# A minibinder against a glyoxalase-like domain

The binder covers an exposed strand edge on a glyoxalase-like domain-containing protein, along with nearby hydrophobic patches and acidic loops. Its first strand pairs with that edge, and its second helix lies across the adjoining surface.

Target sequence: MVLDAHDAHDLAGFYLRLLGYQVRAEEPDWLLIGPPPGTEGLALAFETEPEYTRPVWPTRKPGEQQMMLHLDIEVDDLEGETRRAVAEGATLAEHQPQDDVRVLFDPAGHPFCLWTETPRETSQETSRQTGQ

Starting binder, 84 residues: HPIYYVMASLKVPGGILIAMQARGGNIEILPFPVPPNQDPDDDSEELREELDAIIDRYAPSFSPKDRRKAKLLYKHHRKIYYGQ

Structure prediction before any mutation:
């Protein structure tokens, strides 16, 4: 999994803080980070790309959706991890299509998702879906 | 820090590619189709069987937990790309 950025080290730093990953290899324009021992997940590589162009998201509905490759990070506390990601330098996307997913942009503008299998609390919905 | 499970996805013509690493295994790429008229809330047994067949073909080493996560990611991205 390779992420391009104007500065590979700056972007890798964000994910190191966010994920608790460890540096596996490092060069002036390239970095590899991975999960700590006993933890699973994709290793991430970062390349400095002088002509880096930010991906387009959210999708437009006039005729075509465009989506670049993006990360999906499973978390236990969706709201808490979202606040922490923003505090570390992410930006919360304006368009949020689902309650158990949060779409964010990393500091280089890559869209990524935090998601949870078990939302903290969803039982306070209105009676709309039950029709009473 | 809690353990984070990092995966990746890509929208392609006709569907969604999901990249996941099995525990202690290789990175696998799952090419899930999204037909043009599919209900974004479809959770039929037929869909489940189709997703399972794709996982069996491309990622047979996935645990039941990895298999479940792959299908949840597919449903999330289906809603993101094709939902309301």
């Amino acid at each position: 999994m390779v992420l391009d950025a104007h500065d590979a080290h700056d972007l890798a730093g964000f994910y190191l803080r966010l994920l608790g990953y460890q540096v596996r290899a490092e060069e002036p324009d390239w970095l590899l980070i991975g999960p700590p021992p006993g933890t699973e997940g994709l290793a991430l590589a970062f390349e400095t790309e002088p002509e880096y162009t930010r991906p387009v998201w959210p999708t437009r509905k006039p005729g075509e959706q465009q989506m670049m490759l993006h990360l999906d990070i499973e978390v236990d506390d969706l709201e808490g991890e979202t606040r922490r990601a923003v505090a570390e330098g992410a930006t919360l996307a304006e368009h949020q299509p689902q309650d158990d997913v949060r779409v964010l942009f990393d500091p280089a503008g890559h869209p990524f998702c935090l998601w949870t299998e078990t939302p903290r609390e969803t039982s306070q919905e209105t009676s709309r879906q039950t029709g009473q | 820090h809690p353990i984070y499970y990092v995966m990746a996805s890509l929208k392609v013509p006709g569907g969604i590619l999901i990249a996941m690493q099995a525990r202690g295994g290789n990175i696998e790429i799952l090419p899930f189709p999204v037909p043009p008229n599919q209900d974004p809330d479809d959770d039929s047994e037929e869909l489940r069987e189709e997703l399972d067949a794709i996982i069996d073909r491309y990622a047979p080493s996935f645990s039941p937990k990895d298999r479940r996560k792959a299908k949840l990611l597919y449903k999330h991205h289906r809603k993101i790309y094709y939902g309301q």

All structures and shifts in binding are computed, and none is confirmed by measurement. Each design is compared with the parent sequence, the best so far, and changes carry forward only where stated.

## The amino-terminal loop and strands

Design 1 puts methionine in place of Ile3, a loop residue that grazes target Thr39 and Glu74. For this binder, the change is predicted to be binding-neutral. Methionine only brushes target Glu74, Val75 and Asp76, probably too lightly to matter.

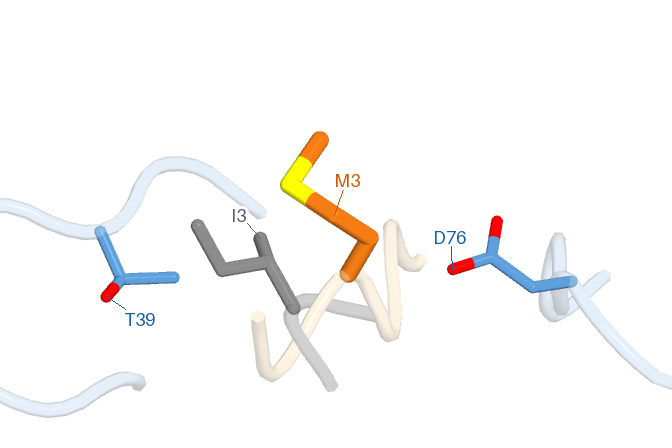
Methionine in place of Ile3 near target Thr39 and Asp76, with the old side chain gray, the new one orange and target residues blue. These views use one predicted model apiece and draw its polar contacts as dashes; only those that persist from model to model count as bonds in the text.

Design 2 has lysine in place of Tyr4, which rests against target Leu19, Ile73, Val75 and Glu81 and hydrogen-bonds to Glu81 and Arg84. By the model's reckoning, it binds about as well as the parent sequence. Lysine forms salt bridges with target Glu74 and Asp76 and a backbone hydrogen bond with Glu74, while binder Ile3 takes over contact with target Leu19 and Ile73. These gains may offset the missing ring.

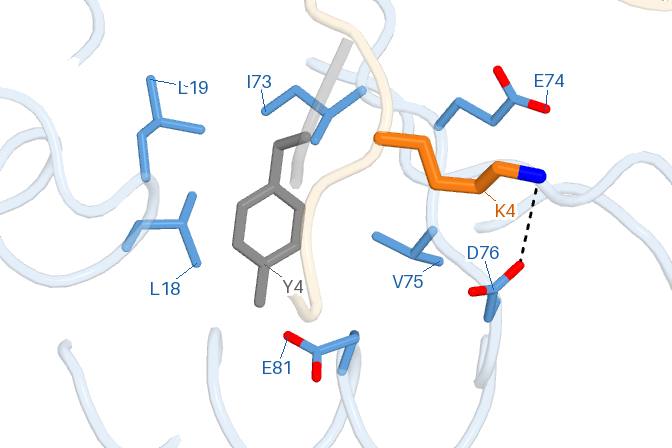
Lysine in place of Tyr4, with target Leu19, Glu74, Asp76 and Glu81.

Design 3 combines histidine in place of Ala8, which meets target Met1 from the first strand, with phenylalanine in place of Ala19, which skims target Leu42 from the second. If both are applied, binding is expected to go down. No reliable pose emerges, so crowding by the larger side chains is only a guess.

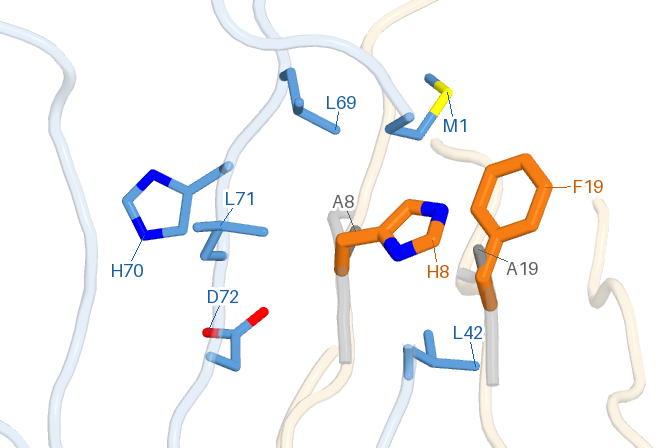
Histidine in place of Ala8 and phenylalanine in place of Ala19, with target Met1, Leu42 and Leu69 through Asp72.

## The second helix and the periphery

Design 4 puts tyrosine in place of His77, a helix residue that lies against target His70 and Asp72 and hydrogen-bonds to the latter. With this applied, predicted binding is reduced. The complex cannot be placed with confidence, though tyrosine may be too long for the site.

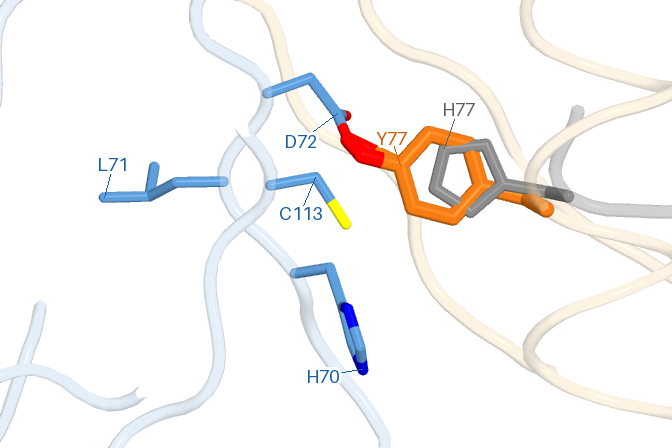
Tyrosine in place of His77, with target His70, Asp72 and Cys113.

Design 5 has alanine in place of loop residue Arg23, which grazes target Glu40, and arginine in place of helix residue His76, which hydrogen-bonds to target Gln98 and contacts Val101. Versus the parent sequence, it is modelled to bind about equally well. Ala23 stays marginal, while Arg76 adds a salt bridge to target Asp100, packing against Trp115 and a bond to the Thr116 backbone. The contacts do not explain why no gain follows.

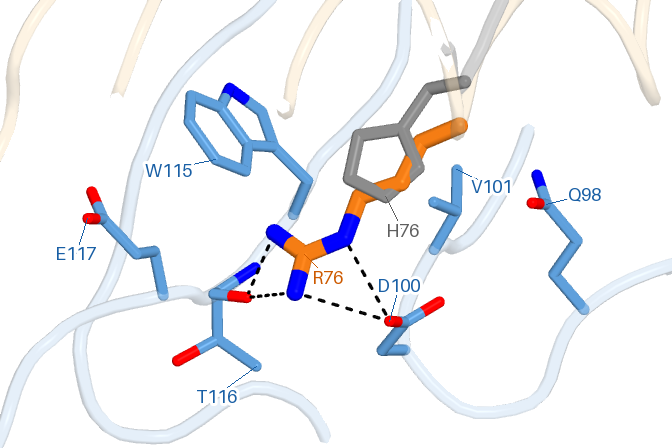
Arginine in place of His76, with target Gln98, Asp100, Val101 and Trp115.

Design 6 carries aspartate in place of His1 and serine in place of Tyr82, near opposite ends of the binder and both without lasting target contact. Computed binding comes out about equal to that of the parent sequence. Asp1 just reaches target Asp76 and Ser82 stays unengaged, so both positions seem peripheral.

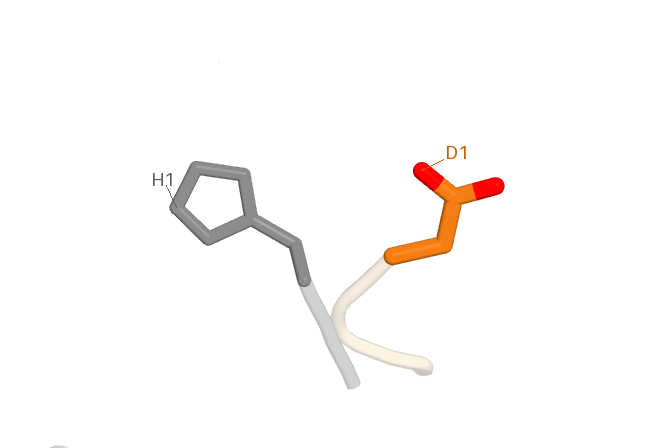
Aspartate in place of His1, with the old binder overlaid on the new pose and no target residue near enough to draw.

## In and around the pairing strand

Design 7 pairs histidine in place of Ile3, loosely touching target Thr39 and Glu74, with phenylalanine in place of Leu10, a strand residue against target Leu69. For this binder, the pair is predicted to help binding. His3 contacts and hydrogen-bonds to target Glu40, and Phe10 keeps the Leu69 contact. Either a donor beside an acid or a broader hydrophobic surface could be responsible. Both changes enter the parent sequence.

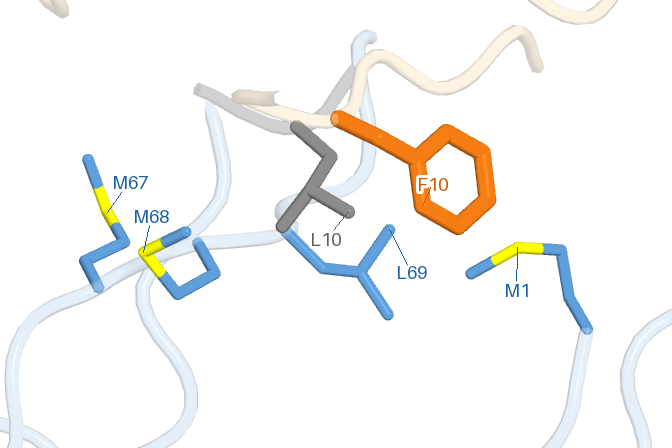
Phenylalanine in place of Leu10, with target Met1, Met67, Met68 and Leu69.

Design 8 puts arginine in place of Tyr4, seated by target Leu19 and Glu81, and proline in place of loop residue Gln21, whose backbone bonds to target Gly41. By the model's reckoning, the variant roughly matches the parent sequence. Arg4 keeps the Leu19 contact and forms a salt bridge with Glu81, but approaches the target's positive Arg84. Pro21 trades its hydrogen bond for packing against target Gly41 and Leu42. Gains and costs plausibly cancel.

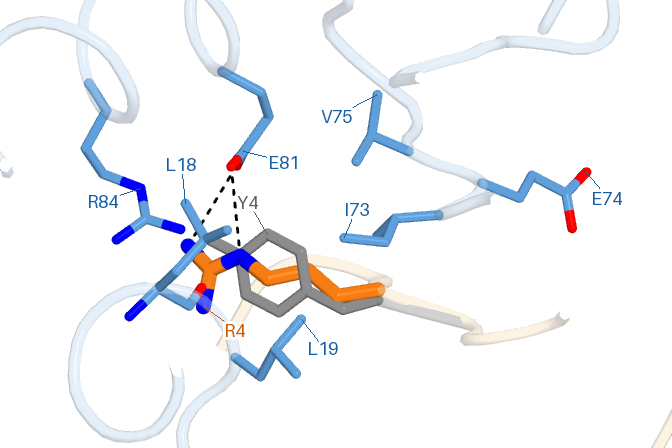
Arginine in place of Tyr4, with target Leu18, Leu19, Glu81 and Arg84.

Design 9 has serine in place of Met7, which pairs with the backbone of target Asp72 and touches Trp115, and leucine in place of Asp66, a helix residue near target Glu40. If both are applied, binding is expected to go up. Ser7 keeps the pairing but loses Trp115, and Leu66 brushes Glu40. Relief of repulsion between two acids is a likely contributor, although neither change is tested alone. Both carry forward.

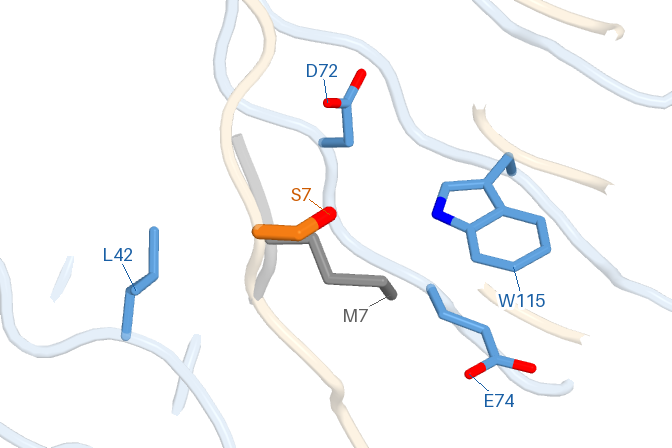
Serine in place of Met7, with target Asp72, Glu74 and Trp115.

Design 10 puts arginine in place of Tyr5 and alanine in place of Ser9. Tyr5 covers target Glu40 and Gly41, and Ser9 hydrogen-bonds to target Asp72. With these applied, modelled binding is reduced. Backbone pairing with target Glu74 and His70 survives, and Arg5 forms salt bridges with Glu40 and Glu74. Losing the ring's packing, the serine's bond or both may outweigh those bridges.

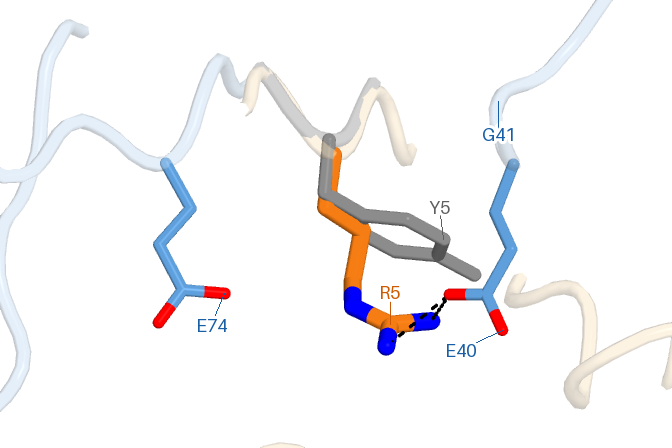
Arginine in place of Tyr5, with target Glu40, Gly41 and Glu74.

Design 11 has histidine in place of Arg23, which now leans on target Gly38 and Glu40. Versus the parent sequence, it is predicted to bind about equally well. Histidine keeps both contacts and adds hydrogen bonds to target Thr39 and Glu40, while binder Ala8 loses target Met1. Such loop bonds may do little more than replace bonds to water.

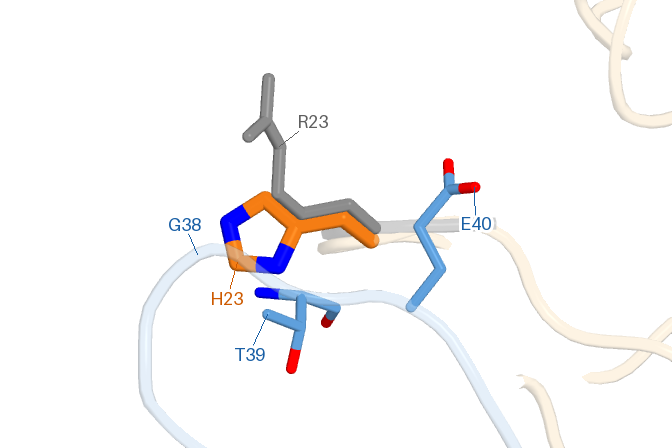
Histidine in place of Arg23, with target Gly38, Thr39 and Glu40.

Design 12 combines isoleucine in place of Ser7 with tyrosine in place of His77. Both old residues hydrogen-bond to target Asp72, Ser7 through its backbone. Computed binding comes out far weaker than for the parent sequence, and no dependable pose is found. Tyr77 is already unfavorable in design 4, and branched Ile7 may add crowding, though its share is unknown.

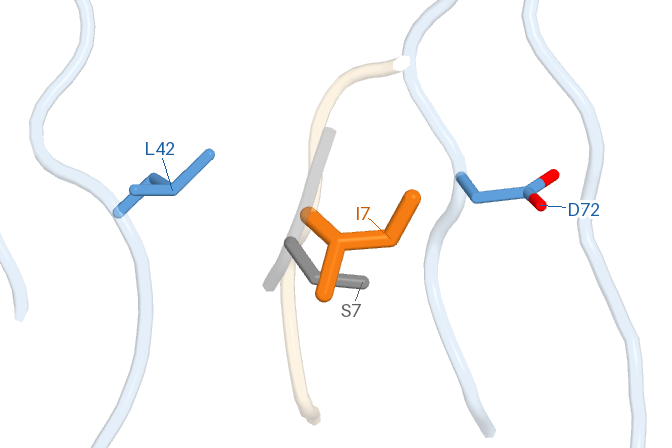
Isoleucine in place of Ser7, with target Leu42 and Asp72.

Design 13 puts phenylalanine in place of Val6, which nestles against target Leu19 and Tyr21 and shares a backbone bond with Leu42. For this binder, the change is predicted to hinder binding severely. The ring reaches target Leu19, Leu42, Leu44, Leu71 and Ile73, but binder Tyr4 loses target Leu19, and binder Tyr5 loses target Glu40 and Gly41. The extra bulk apparently unseats its neighbors.

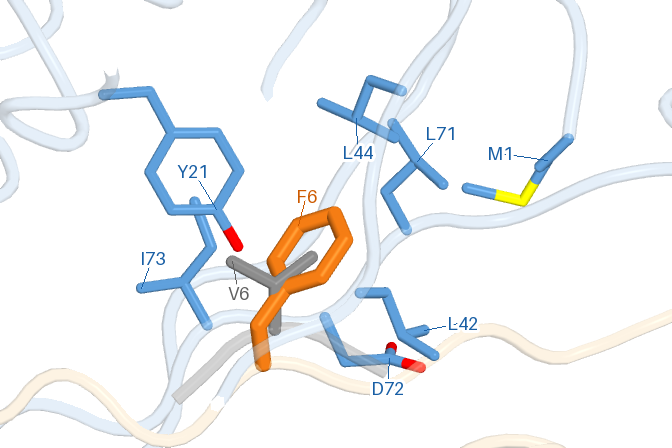
Phenylalanine in place of Val6, with target Tyr21, Leu42, Leu44, Leu71 and Ile73.

Design 14 has tryptophan in place of Tyr5, over target Glu40 and Gly41, and leucine in place of Gln21, which now only skims that loop. By the model's reckoning, it is a weaker binder than the parent sequence. Trp5 lies against target Glu74, Leu21 takes over Glu40 and Gly41, and binder Val6 loses target Tyr21 and its backbone bond to Leu42. Either change could be disturbing the strand.

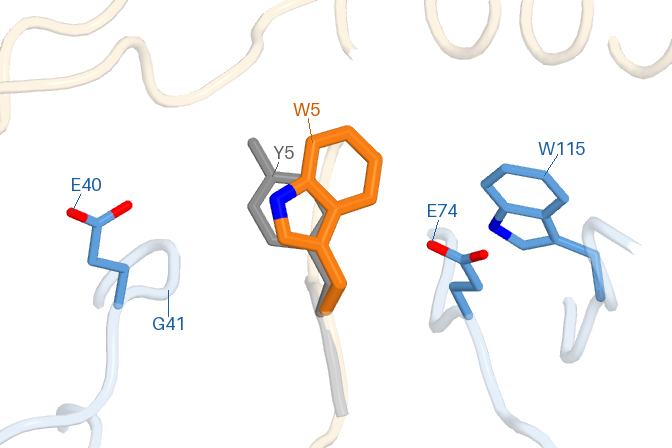
Tryptophan in place of Tyr5, with target Glu40, Gly41, Glu74 and Trp115.

Design 15 carries only histidine in place of Tyr5, the ring over target Glu40 and Gly41. If this is applied, binding is expected to go down. Histidine retains Glu40 and the backbone pairing but misses Gly41. All three replacements here give up that contact, suggesting that tyrosine best fits this target loop.

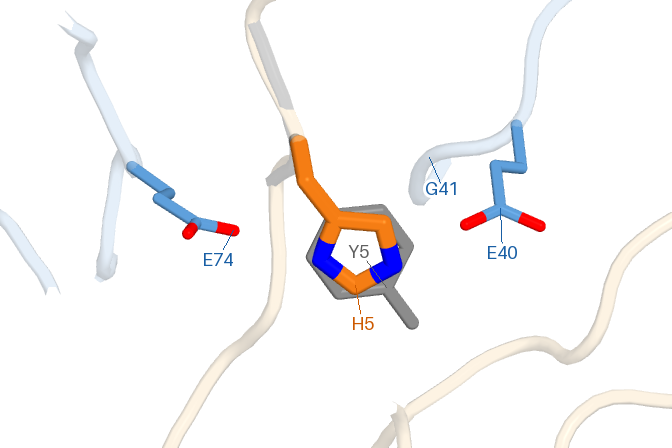
Histidine in place of Tyr5, with target Glu40, Gly41 and Glu74.

## The helix face over the target's sheet

Design 16 puts aspartate in place of His77, which contacts and hydrogen-bonds to target Asp72. With this applied, predicted binding is enhanced. Asp77 hydrogen-bonds to target His70, and binder Leu66, Ile80 and Tyr81 gain packing against target Glu40, Cys113 and Met67, respectively. A short acceptor may let the helix settle where tyrosine does not, outweighing the like charge of nearby Asp72. The change joins the parent sequence.

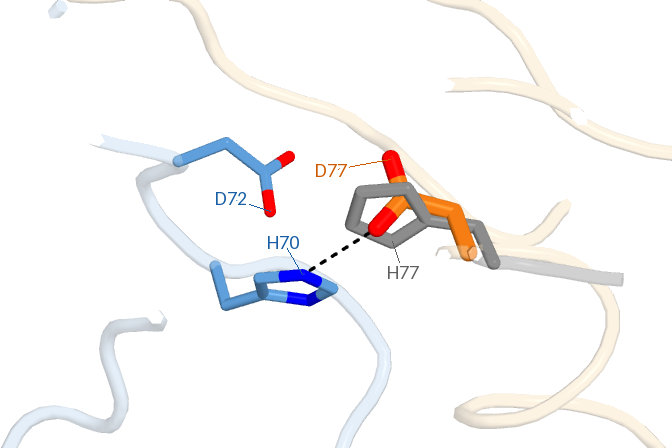
Aspartate in place of His77, with target His70 and Asp72.

Design 17 has phenylalanine in place of Arg68, the salt-bridge partner of target Glu117, and tyrosine in place of Leu73, which sits against target Asp72 and Trp115. Versus the parent sequence, it is modelled to bind far worse. Neither ring holds a target contact, and binder Arg23, Leu66 and Leu72 also lose packing. The missing bridge, a poor fit at position 73 or both may loosen the helix.

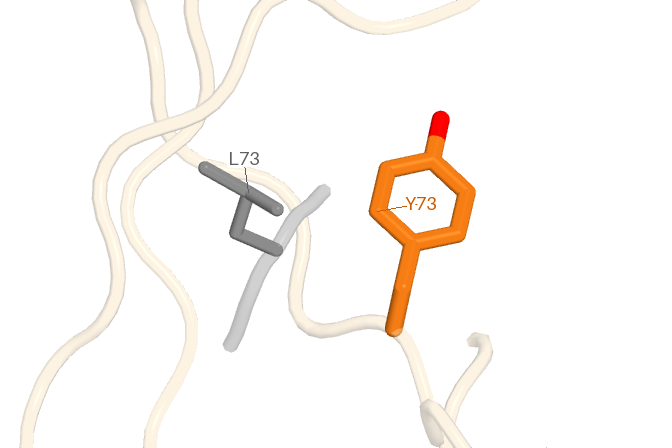
Tyrosine in place of Leu73, with the old binder overlaid on the new pose and no target residue near enough to draw.

## The whole interface

Design 16 ranks best overall, with a confidently modelled interface and predicted binding far better than at the start. It differs from the starting binder by carrying His3, Ser7, Phe10, Leu66 and Asp77.

Final binder: HPHYYVSASFKVPGGILIAMQARGGNIEILPFPVPPNQDPDDDSEELREELDAIIDRYAPSFSPKLRRKAKLLYKHDRKIYYGQ

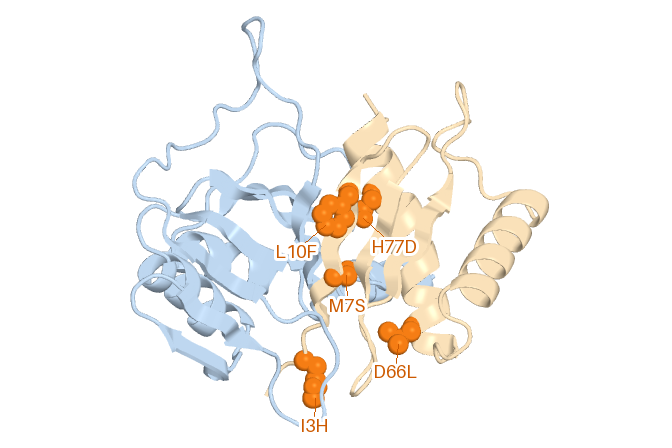
The final complex, with the target pale blue, the binder pale orange and side chains that differ from the start as orange spheres.

The predictions favor a binder strand, positions 5 to 11, whose backbone pairs with target Glu74, Asp72, His70 and Met68. They prefer tyrosine at 5 and a compact hydrophobic residue such as valine at 6, while position 4 accepts tyrosine or a long positive side chain. His3 with Phe10, and Ser7 with an uncharged Leu66, are supported only as pairs.

On the binder's helix, the favored arrangement has Arg68 and Lys69 meeting target Glu117 and Glu74, leucines at 72 and 73 against target Trp115, and a short hydrogen-bond acceptor at 77 facing target His70. Binder Ile80 and Tyr81 pack around that same histidine.

The predictions argue against phenylalanine at 6, tyrosine at 77, replacing Tyr5, and introducing rings together at 8 and 19 or at 68 and 73. Overall, they favor side chains that leave the strand and helix seated over those that simply reach more of the target.